# Filling a Greasy Patch Ringed with Charge: A Nanobody Against a *Photorhabdus* Protein

Some protein surfaces pose two chemical problems at once. This one offers a nonpolar patch, built from aromatic and aliphatic side chains plus a cysteine, with lysines and acidic residues around it. A binder has to cover the greasy part with side chains that suit it, and still satisfy the polar groups nearby.

The target is a protein sequence from *Photorhabdus luminescens* subsp. *laumondii* TTO1, possibly one domain of a longer chain. The binder is a nanobody, a single antibody domain that makes contact mostly through three loops, CDR1, CDR2 and CDR3. Everything below is computed, not measured: the complexes are models, and effects on binding are predictions from scoring those modelled interfaces.

Target sequence: MHNDKTDAYVKRFNQVFNYIERHLDEPLTLEQLSEVANFSRYHFHRQFANYCGIPVGRYIQLMRLKRASYLHYLNFVHEVATHELLTDIYLPLK

Starting nanobody: DVQLQESGGGLVQAGGSLRLSCAASGSIFSFISIGWWRQAPGKEREFVARIYIGGGTNLADSVKGRFTISIDSAENTLALQMNRLKPEDTAVYYCFALSNGFYWGQGTQVTVSS

Structure prediction before any mutation:
Amino acid sequence: MHNDKTDAYVKRFNQVFNYIERHLDEPLTLEQLSEVANFSRYHFHRQFANYCGIPVGRYIQLMRLKRASYLHYLNFVHEVATHELLTDIYLPLK
Amino acid sequence: DVQLQESGGGLVQAGGSLRLSCAASGSIFSFISIGWWRQAPGKEREFVARIYIGGGTNLADSVKGRFTISIDSAENTLALQMNRLKPEDTAVYYCFALSNGFYWGQGTQVTVSS
């Protein structure tokens, strides 16, 4: 299989993904993430967008919304169990 | 973890069609995005198409109008419909998903003969 460059970027970004997951409820900065990836801030931002298809800030927002939607879903299930229905419609970000 | 398995590759004459499928071990709707990359011999892997959470899509310019990406929710699979195939579309096609990390399939060979 030919593609050393893609595999190298994926390995570095896996470290970034692990860091984001561990710190999702905390402030996250481009400087912190680029240091985790061992890239300059500009290079990190550009390559993350290239491989992920979205900027890293948007990725973090979506991961936070995903976690919040799970917690909101649990509250919704609790409300149904008490015979009280409150339904929120969450639209994915575009 | 997440496992992705491609199928549907093969040999087809130019102008023909193929449909690729990607089966996911977890819910396909749990991904930020899921899609396809491809790699021709001697070239770097290149983006082909993706679907974002919420339904938006993005396709590479080289395949717009010829390829369609879709999700079958009942089968929990991603599909790539490839029409009007050209010899330049010859490559290994990889299913790719983004969630808490990058996830790749093993790839399926598509060969388009003249």

Residues are numbered sequentially along each chain, not by an antibody scheme. In the starting model, the nanobody's Leu98 and Phe102, both in CDR3, cover the target's Phe17 and Cys52. Ile32 in CDR1 sits against the target's Tyr59, Leu62 and Met63. From the framework, Glu44 pairs with the target's Lys5, while Trp37 lies against its Tyr51.

Each step makes one substitution in the reference, the best-ranked design so far. A substitution is carried forward only if its predicted binding ranks better.

## The Lys66 edge and the tip of CDR3

The first step is S30T, in CDR1. Ser30 reaches the target's Lys66 through a backbone hydrogen bond, so its side chain is not what makes the contact. The variant ranks level with the reference, which stays unchanged. Thr30 keeps the backbone bond. Elsewhere, the nanobody's Ser99 gains a hydrogen bond to Lys66 while Arg50 loses one to the backbone of Cys52. Threonine is also small and carries a hydroxyl, which probably explains the small effect.

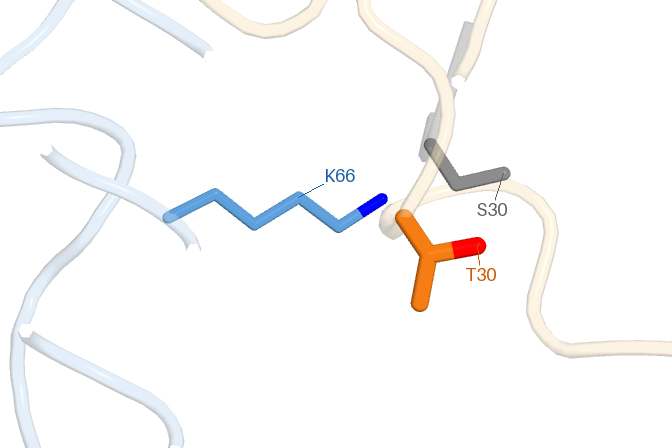
S30T beside the target's Lys66, with the old side chain in gray, the new one in orange and the target's residues in blue. Here and below, any dashes link polar atoms that lie close in one sampled model; the discussion ignores those that don't recur across predictions.

Next comes G101Y, in CDR3. Gly101 has no side chain and only grazes the target's Asn14, Phe17 and Tyr59. Does a large aromatic help here? The variant ranks worse, and Gly101 stays. Yet Tyr101 does find partners: it lies against Phe17 and Asn18 and hydrogen-bonds to Asn18. The added contacts don't explain the loss; the bulk of tyrosine may simply be hard to accommodate where glycine was.

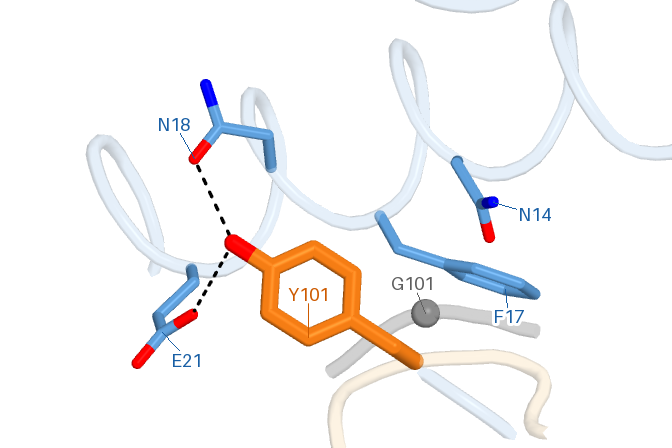
G101Y near the target's Asn14, Phe17, Asn18 and Glu21.

L98K changes a central CDR3 residue. Leu98 nestles against the target's Phe17, Cys52 and Tyr59, a largely nonpolar setting. With lysine there, the design ranks far worse, and Leu98 is kept. The model gives no binding pose that can be trusted, so there are no new contacts to interpret. A likely reason is that a positive charge is costly to place among these nonpolar groups.

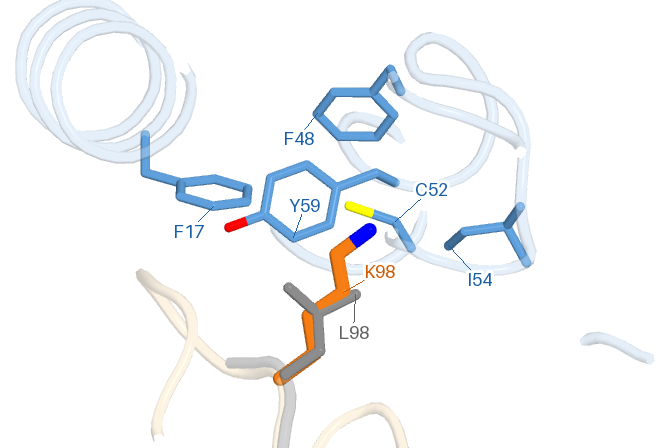
L98K laid onto the earlier design's pose, near the target's Phe17, Phe48, Cys52, Ile54 and Tyr59.

L98G, at the same position, adds no charge; it takes the side chain away. Again the starting point is leucine's contact with Phe17, Cys52 and Tyr59. This variant also ranks far worse, and the reference holds. Its pose is too uncertain to read, but glycine has nothing with which to replace leucine's nonpolar surface, which probably accounts for the drop.

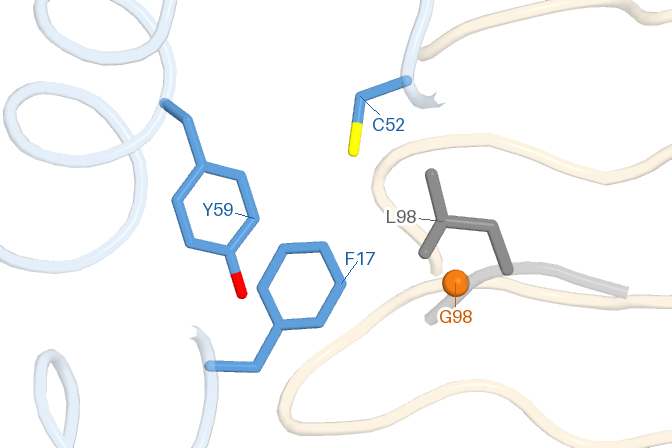
L98G near the target's Phe17, Cys52 and Tyr59.

N100Y brings an aromatic to another CDR3 position. Asn100 makes only slight contact with the target's Phe17, Glu21, Tyr59 and Met63. The variant ranks worse and is not carried forward. Tyr100 does settle against Met63, but there are changes elsewhere: Arg50 swaps its hydrogen bond to the Cys52 backbone for contact with Gly53, and Trp104 lets go of Val10. The contacts leave the cause open.

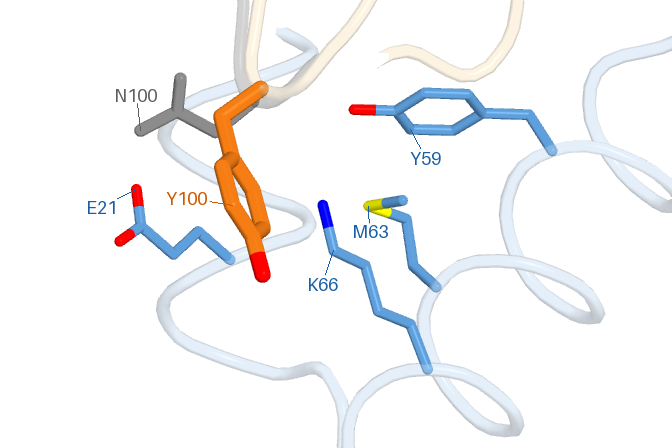
N100Y near the target's Glu21, Tyr59, Met63 and Lys66.

## Around Cys52 and Ile54

R50K, in CDR2, swaps one positively charged residue for another. The side chain of Arg50 hydrogen-bonds to the backbone of the target's Cys52. The variant ranks far worse, so arginine remains. No dependable pose emerges for Lys50. Since both residues are positively charged, charge alone can't account for the difference; arginine's larger, flatter end group, with more hydrogen-bonding capacity, may matter.

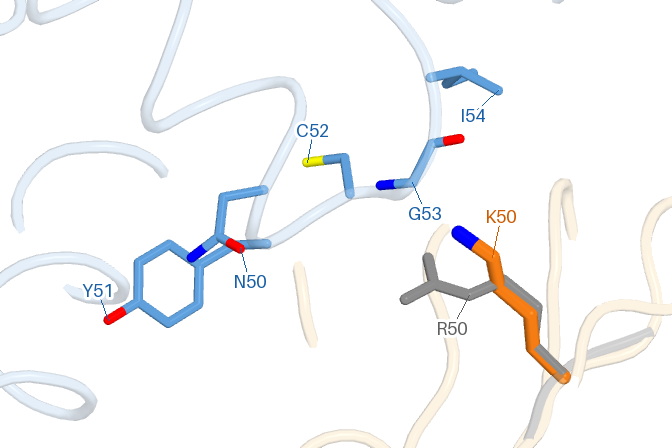
R50K laid onto the earlier design's pose, near the target's Asn50, Tyr51, Cys52, Gly53 and Ile54.

S33V, in CDR1, exchanges a small polar residue for a small nonpolar one. Ser33 makes only passing contact with the target's Cys52. The variant ranks better, and Val33 joins the reference. Its own contacts remain light, touching Cys52 and now Ile54. Arg50 again trades its hydrogen bond to the Cys52 backbone for contact with Gly53, and Trp104 again loses Val10, the same shifts seen with N100Y, so they need not be harmful in themselves. Valine's nonpolar side chain probably suits these neighbors better than serine's hydroxyl.

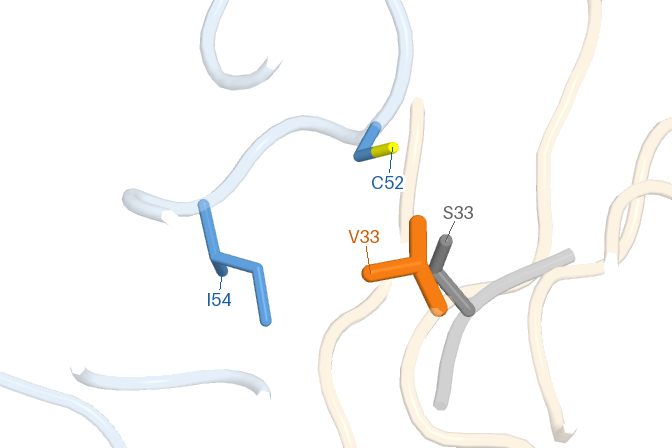
S33V near the target's Cys52 and Ile54.

## The patch around Phe17

L98N returns to the center of CDR3 with a side chain close to leucine's size, but polar. Leu98 still rests against the target's Phe17, Cys52 and Tyr59. The outcome is a design that ranks far worse, and leucine stays. Asn98 still meets Phe17 and Cys52 but not Tyr59, and the whole nanobody shifts, with Arg50 now hydrogen-bonding to the backbone of Asn50. Similar size is evidently not enough; asparagine's polarity is the likely problem.

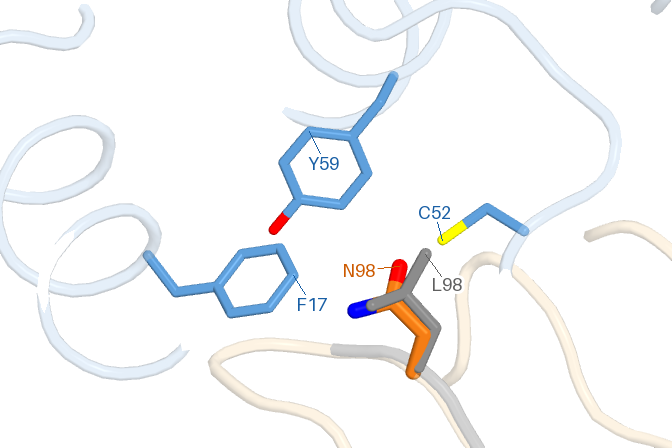
L98N near the target's Phe17, Cys52 and Tyr59, with the old binder laid onto the new pose.

F102I trims an aromatic down to a branched aliphatic. Phe102 spreads widely, touching the target's Val10, Phe13, Phe17, Tyr51 and Cys52. On contacts alone, replacing it looks risky. The variant ranks better, however, and Ile102 enters the reference alongside Val33. It keeps only Phe17 and Cys52 as close partners. Fewer contacts with a better rank suggests that the smaller nonpolar side chain fits more comfortably, though the contact list doesn't prove it.

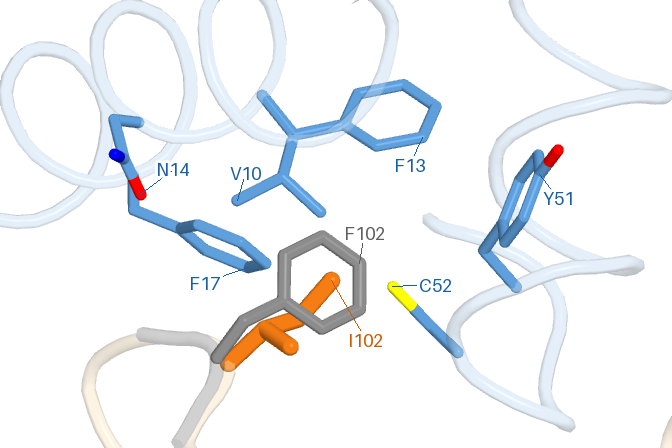
F102I near the target's Val10, Phe13, Asn14, Phe17, Tyr51 and Cys52.

S30H revisits the Lys66 edge with a larger, aromatic side chain. Ser30 still uses its backbone to hydrogen-bond to the target's Lys66. The result is about the same rank, and serine is retained. His30 preserves that backbone bond, and no other contact changes. As with threonine, the side chain seems to matter little when the backbone does the work.

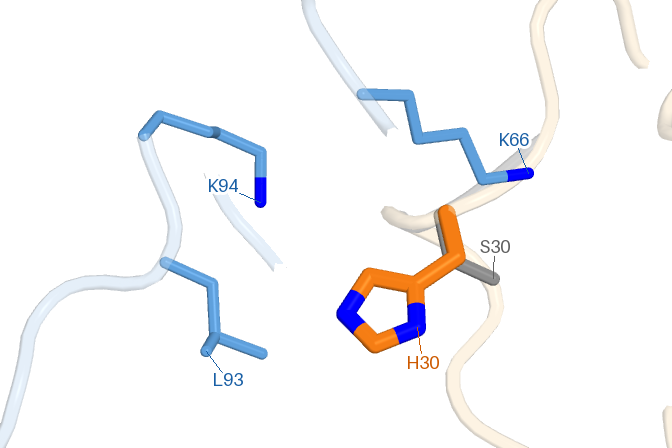
S30H near the target's Lys66, Leu93 and Lys94.

I102Q tests polarity where isoleucine now sits against the target's Phe17 and Cys52. It ranks far worse, leaving Ile102 in place. Gln102 turns up against Tyr51 instead, and the pose moves: Trp37 loses Tyr51 and Glu44 loses Lys5, although Tyr52 gains Leu62. Glutamine's polar end is probably a poor match for this nonpolar pocket.

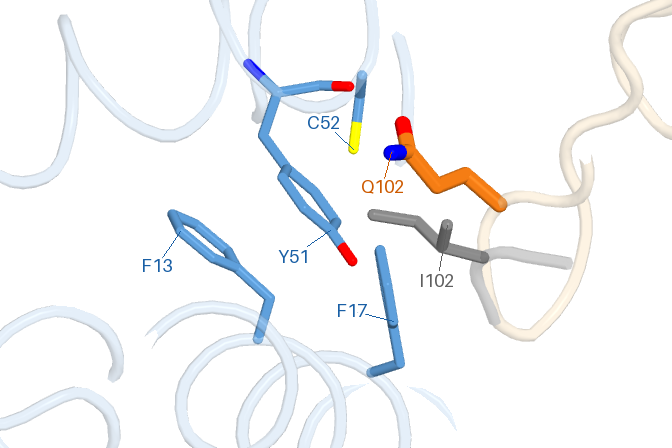
I102Q near the target's Phe13, Phe17, Tyr51 and Cys52.

L98R puts a long, charged side chain at the center of CDR3. In the current reference, Leu98 touches the target's Phe17, Cys52, Ile54 and Tyr59. The variant ranks far worse, and Leu98 survives once more. The modelled pose is not reliable enough to assign contacts to Arg98. As with lysine, the probable difficulty is a positive charge in nonpolar surroundings.

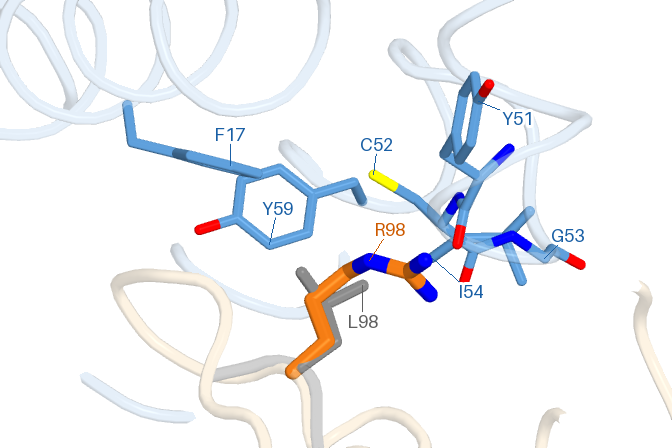
L98R laid onto the earlier design's pose, near the target's Phe17, Tyr51, Cys52, Gly53, Ile54 and Tyr59.

## Leu62, Phe17 and Met63

I53F enlarges a nonpolar residue in CDR2. Ile53 leans on the target's Leu62. The variant ranks far worse, so Ile53 stays. Phe53 lands on Leu65 and Lys66 instead, and the pose shifts, costing Trp37 its contact with Tyr51 and Glu44 its contact with Lys5. Both residues are nonpolar, so size is the likelier issue: phenylalanine may be too bulky for the original arrangement.

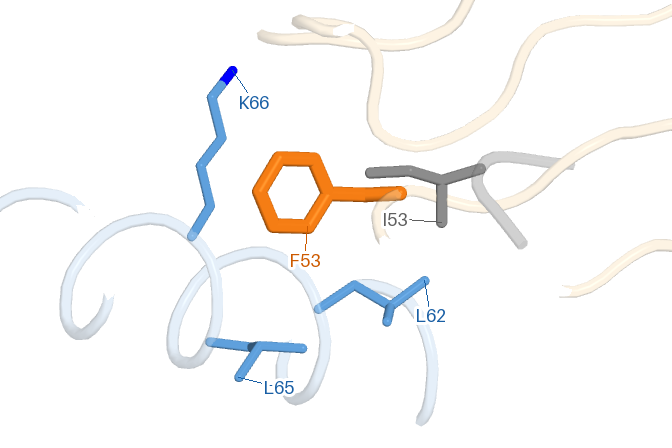
I53F near the target's Leu62, Leu65 and Lys66.

G101E gives the glycine in CDR3 an acidic side chain. Gly101 makes faint contact with the target's Phe17 and Tyr59. This variant ranks far worse, and glycine is kept. Glu101 presses against Phe17, while Glu44 loses its contact with Lys5. A negative charge against an aromatic ring, with no new charged partner, is a plausible cost.

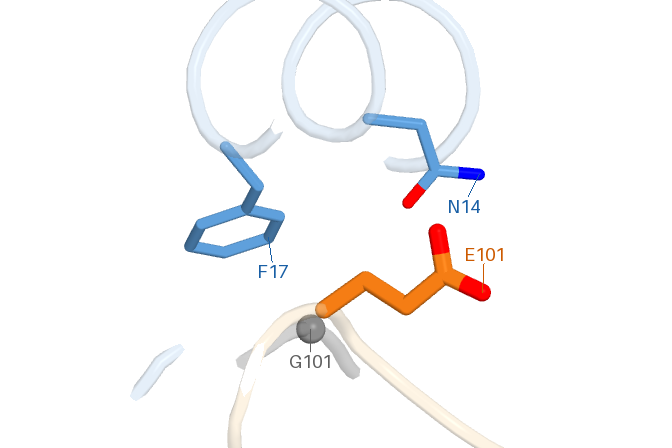
G101E near the target's Asn14 and Phe17.

I32F, in CDR1, swaps an aliphatic side chain for an aromatic one. Ile32 already sits against the target's Tyr59, Leu62 and Met63. The variant ranks better and becomes the reference, which now carries S33V + F102I + I32F. Phe32 keeps all three partners and adds Lys66, and Val33 gains firmer contact with Ile54. Two hydrogen bonds disappear: Ser30's backbone bond to Lys66 and the one from Tyr52 to the backbone of Gly53. The broader aromatic surface probably makes up for them.

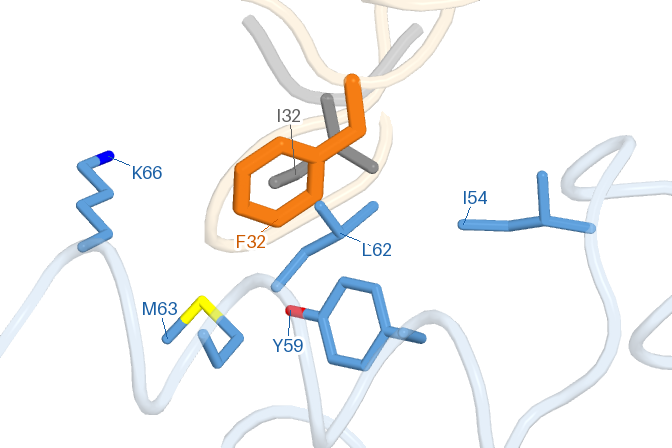
I32F near the target's Ile54, Tyr59, Leu62, Met63 and Lys66.

## CDR2 beside Ile54

Y52F removes a single hydroxyl. In the current reference, Tyr52 rests against the target's Ile54 and no longer hydrogen-bonds to Gly53. The variant ranks about the same, so the reference doesn't change. Phe52 keeps the Ile54 contact. With no hydrogen bond left to lose, the hydroxyl seems to contribute little here.

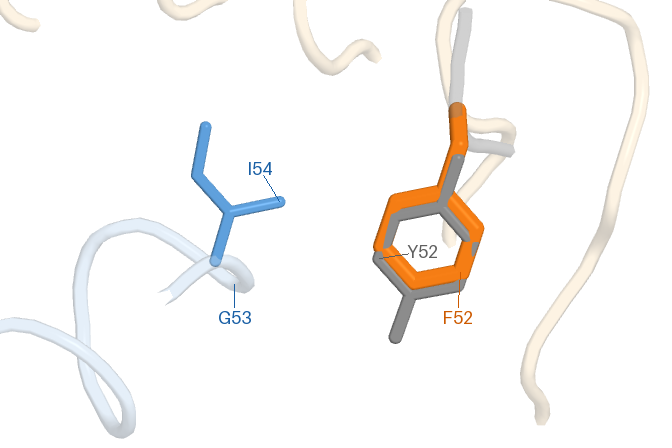
Y52F near the target's Gly53 and Ile54.

Y52K makes a bolder change, from an aromatic to a flexible, positively charged residue. Tyr52 has the same single partner, Ile54. Once more the rank is level, and tyrosine stays. Lys52 also rests against Ile54, probably through the nonpolar part of its chain.

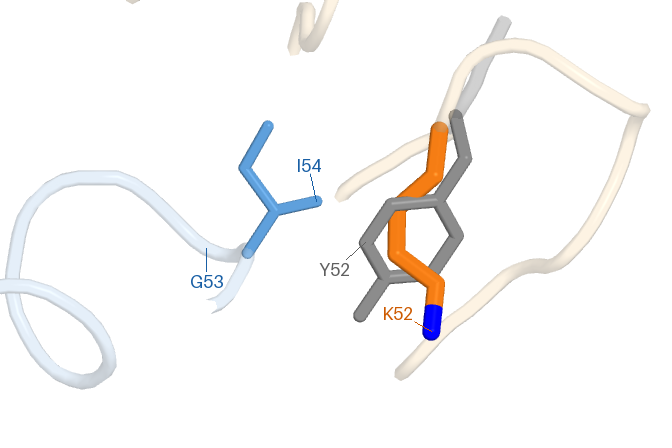
Y52K near the target's Gly53 and Ile54.

The best design is therefore the one with S33V + F102I + I32F, and it ranks far better than the starting nanobody. Its modelled interface is confident, though whether it truly binds is unknown.

Final nanobody: DVQLQESGGGLVQAGGSLRLSCAASGSIFSFFVIGWWRQAPGKEREFVARIYIGGGTNLADSVKGRFTISIDSAENTLALQMNRLKPEDTAVYYCFALSNGIYWGQGTQVTVSS

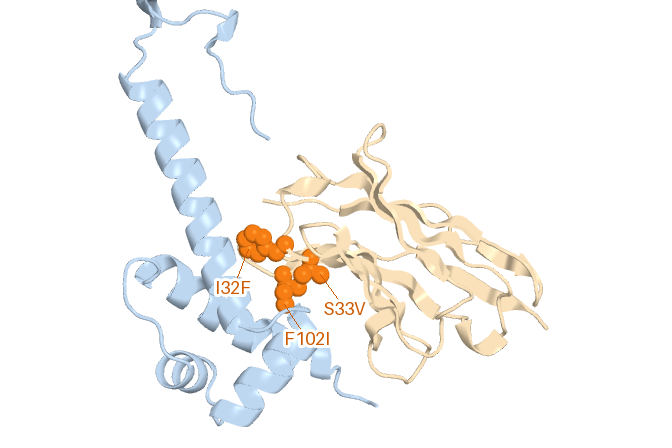
The whole final complex, with the target in pale blue, the binder in pale orange and the side chains that differ from the start as orange spheres.

## What this target wants from a binder

The predictions favor a nonpolar core at the nanobody's positions 98 and 102, facing the target's Phe17 and Cys52. Position 98 wants leucine: lysine, arginine, asparagine and glycine all rank far worse, so charge, polarity and a missing side chain are all to be avoided. Position 102 favors a compact aliphatic, with isoleucine ahead of phenylalanine and glutamine far behind.

In CDR1, phenylalanine suits position 32, where it covers Tyr59, Leu62 and Met63 and reaches Lys66, and valine is preferred to serine at position 33. Greasy does not mean bigger everywhere, though. Position 53 favors isoleucine over phenylalanine, and position 101 favors glycine over both tyrosine and glutamate. At position 100, asparagine is preferred to tyrosine, for reasons the contacts leave unclear.

Arginine at position 50 is strongly preferred to lysine, but its hydrogen bond to Cys52 is absent from the best design, so that bond can't be the whole explanation. Positions 30 and 52 are more forgiving, and could be varied for other purposes at little predicted cost. Glu44 near Lys5, and Trp37 against Tyr51, recur in the better models, but neither was substituted, so their importance remains untested.

The broader lesson is to match the patch's nonpolar character first, then its size, and not to count contacts as proof of better binding: tyrosine at 101 gained some and ranked worse, while isoleucine at 102 gave some up and ranked better.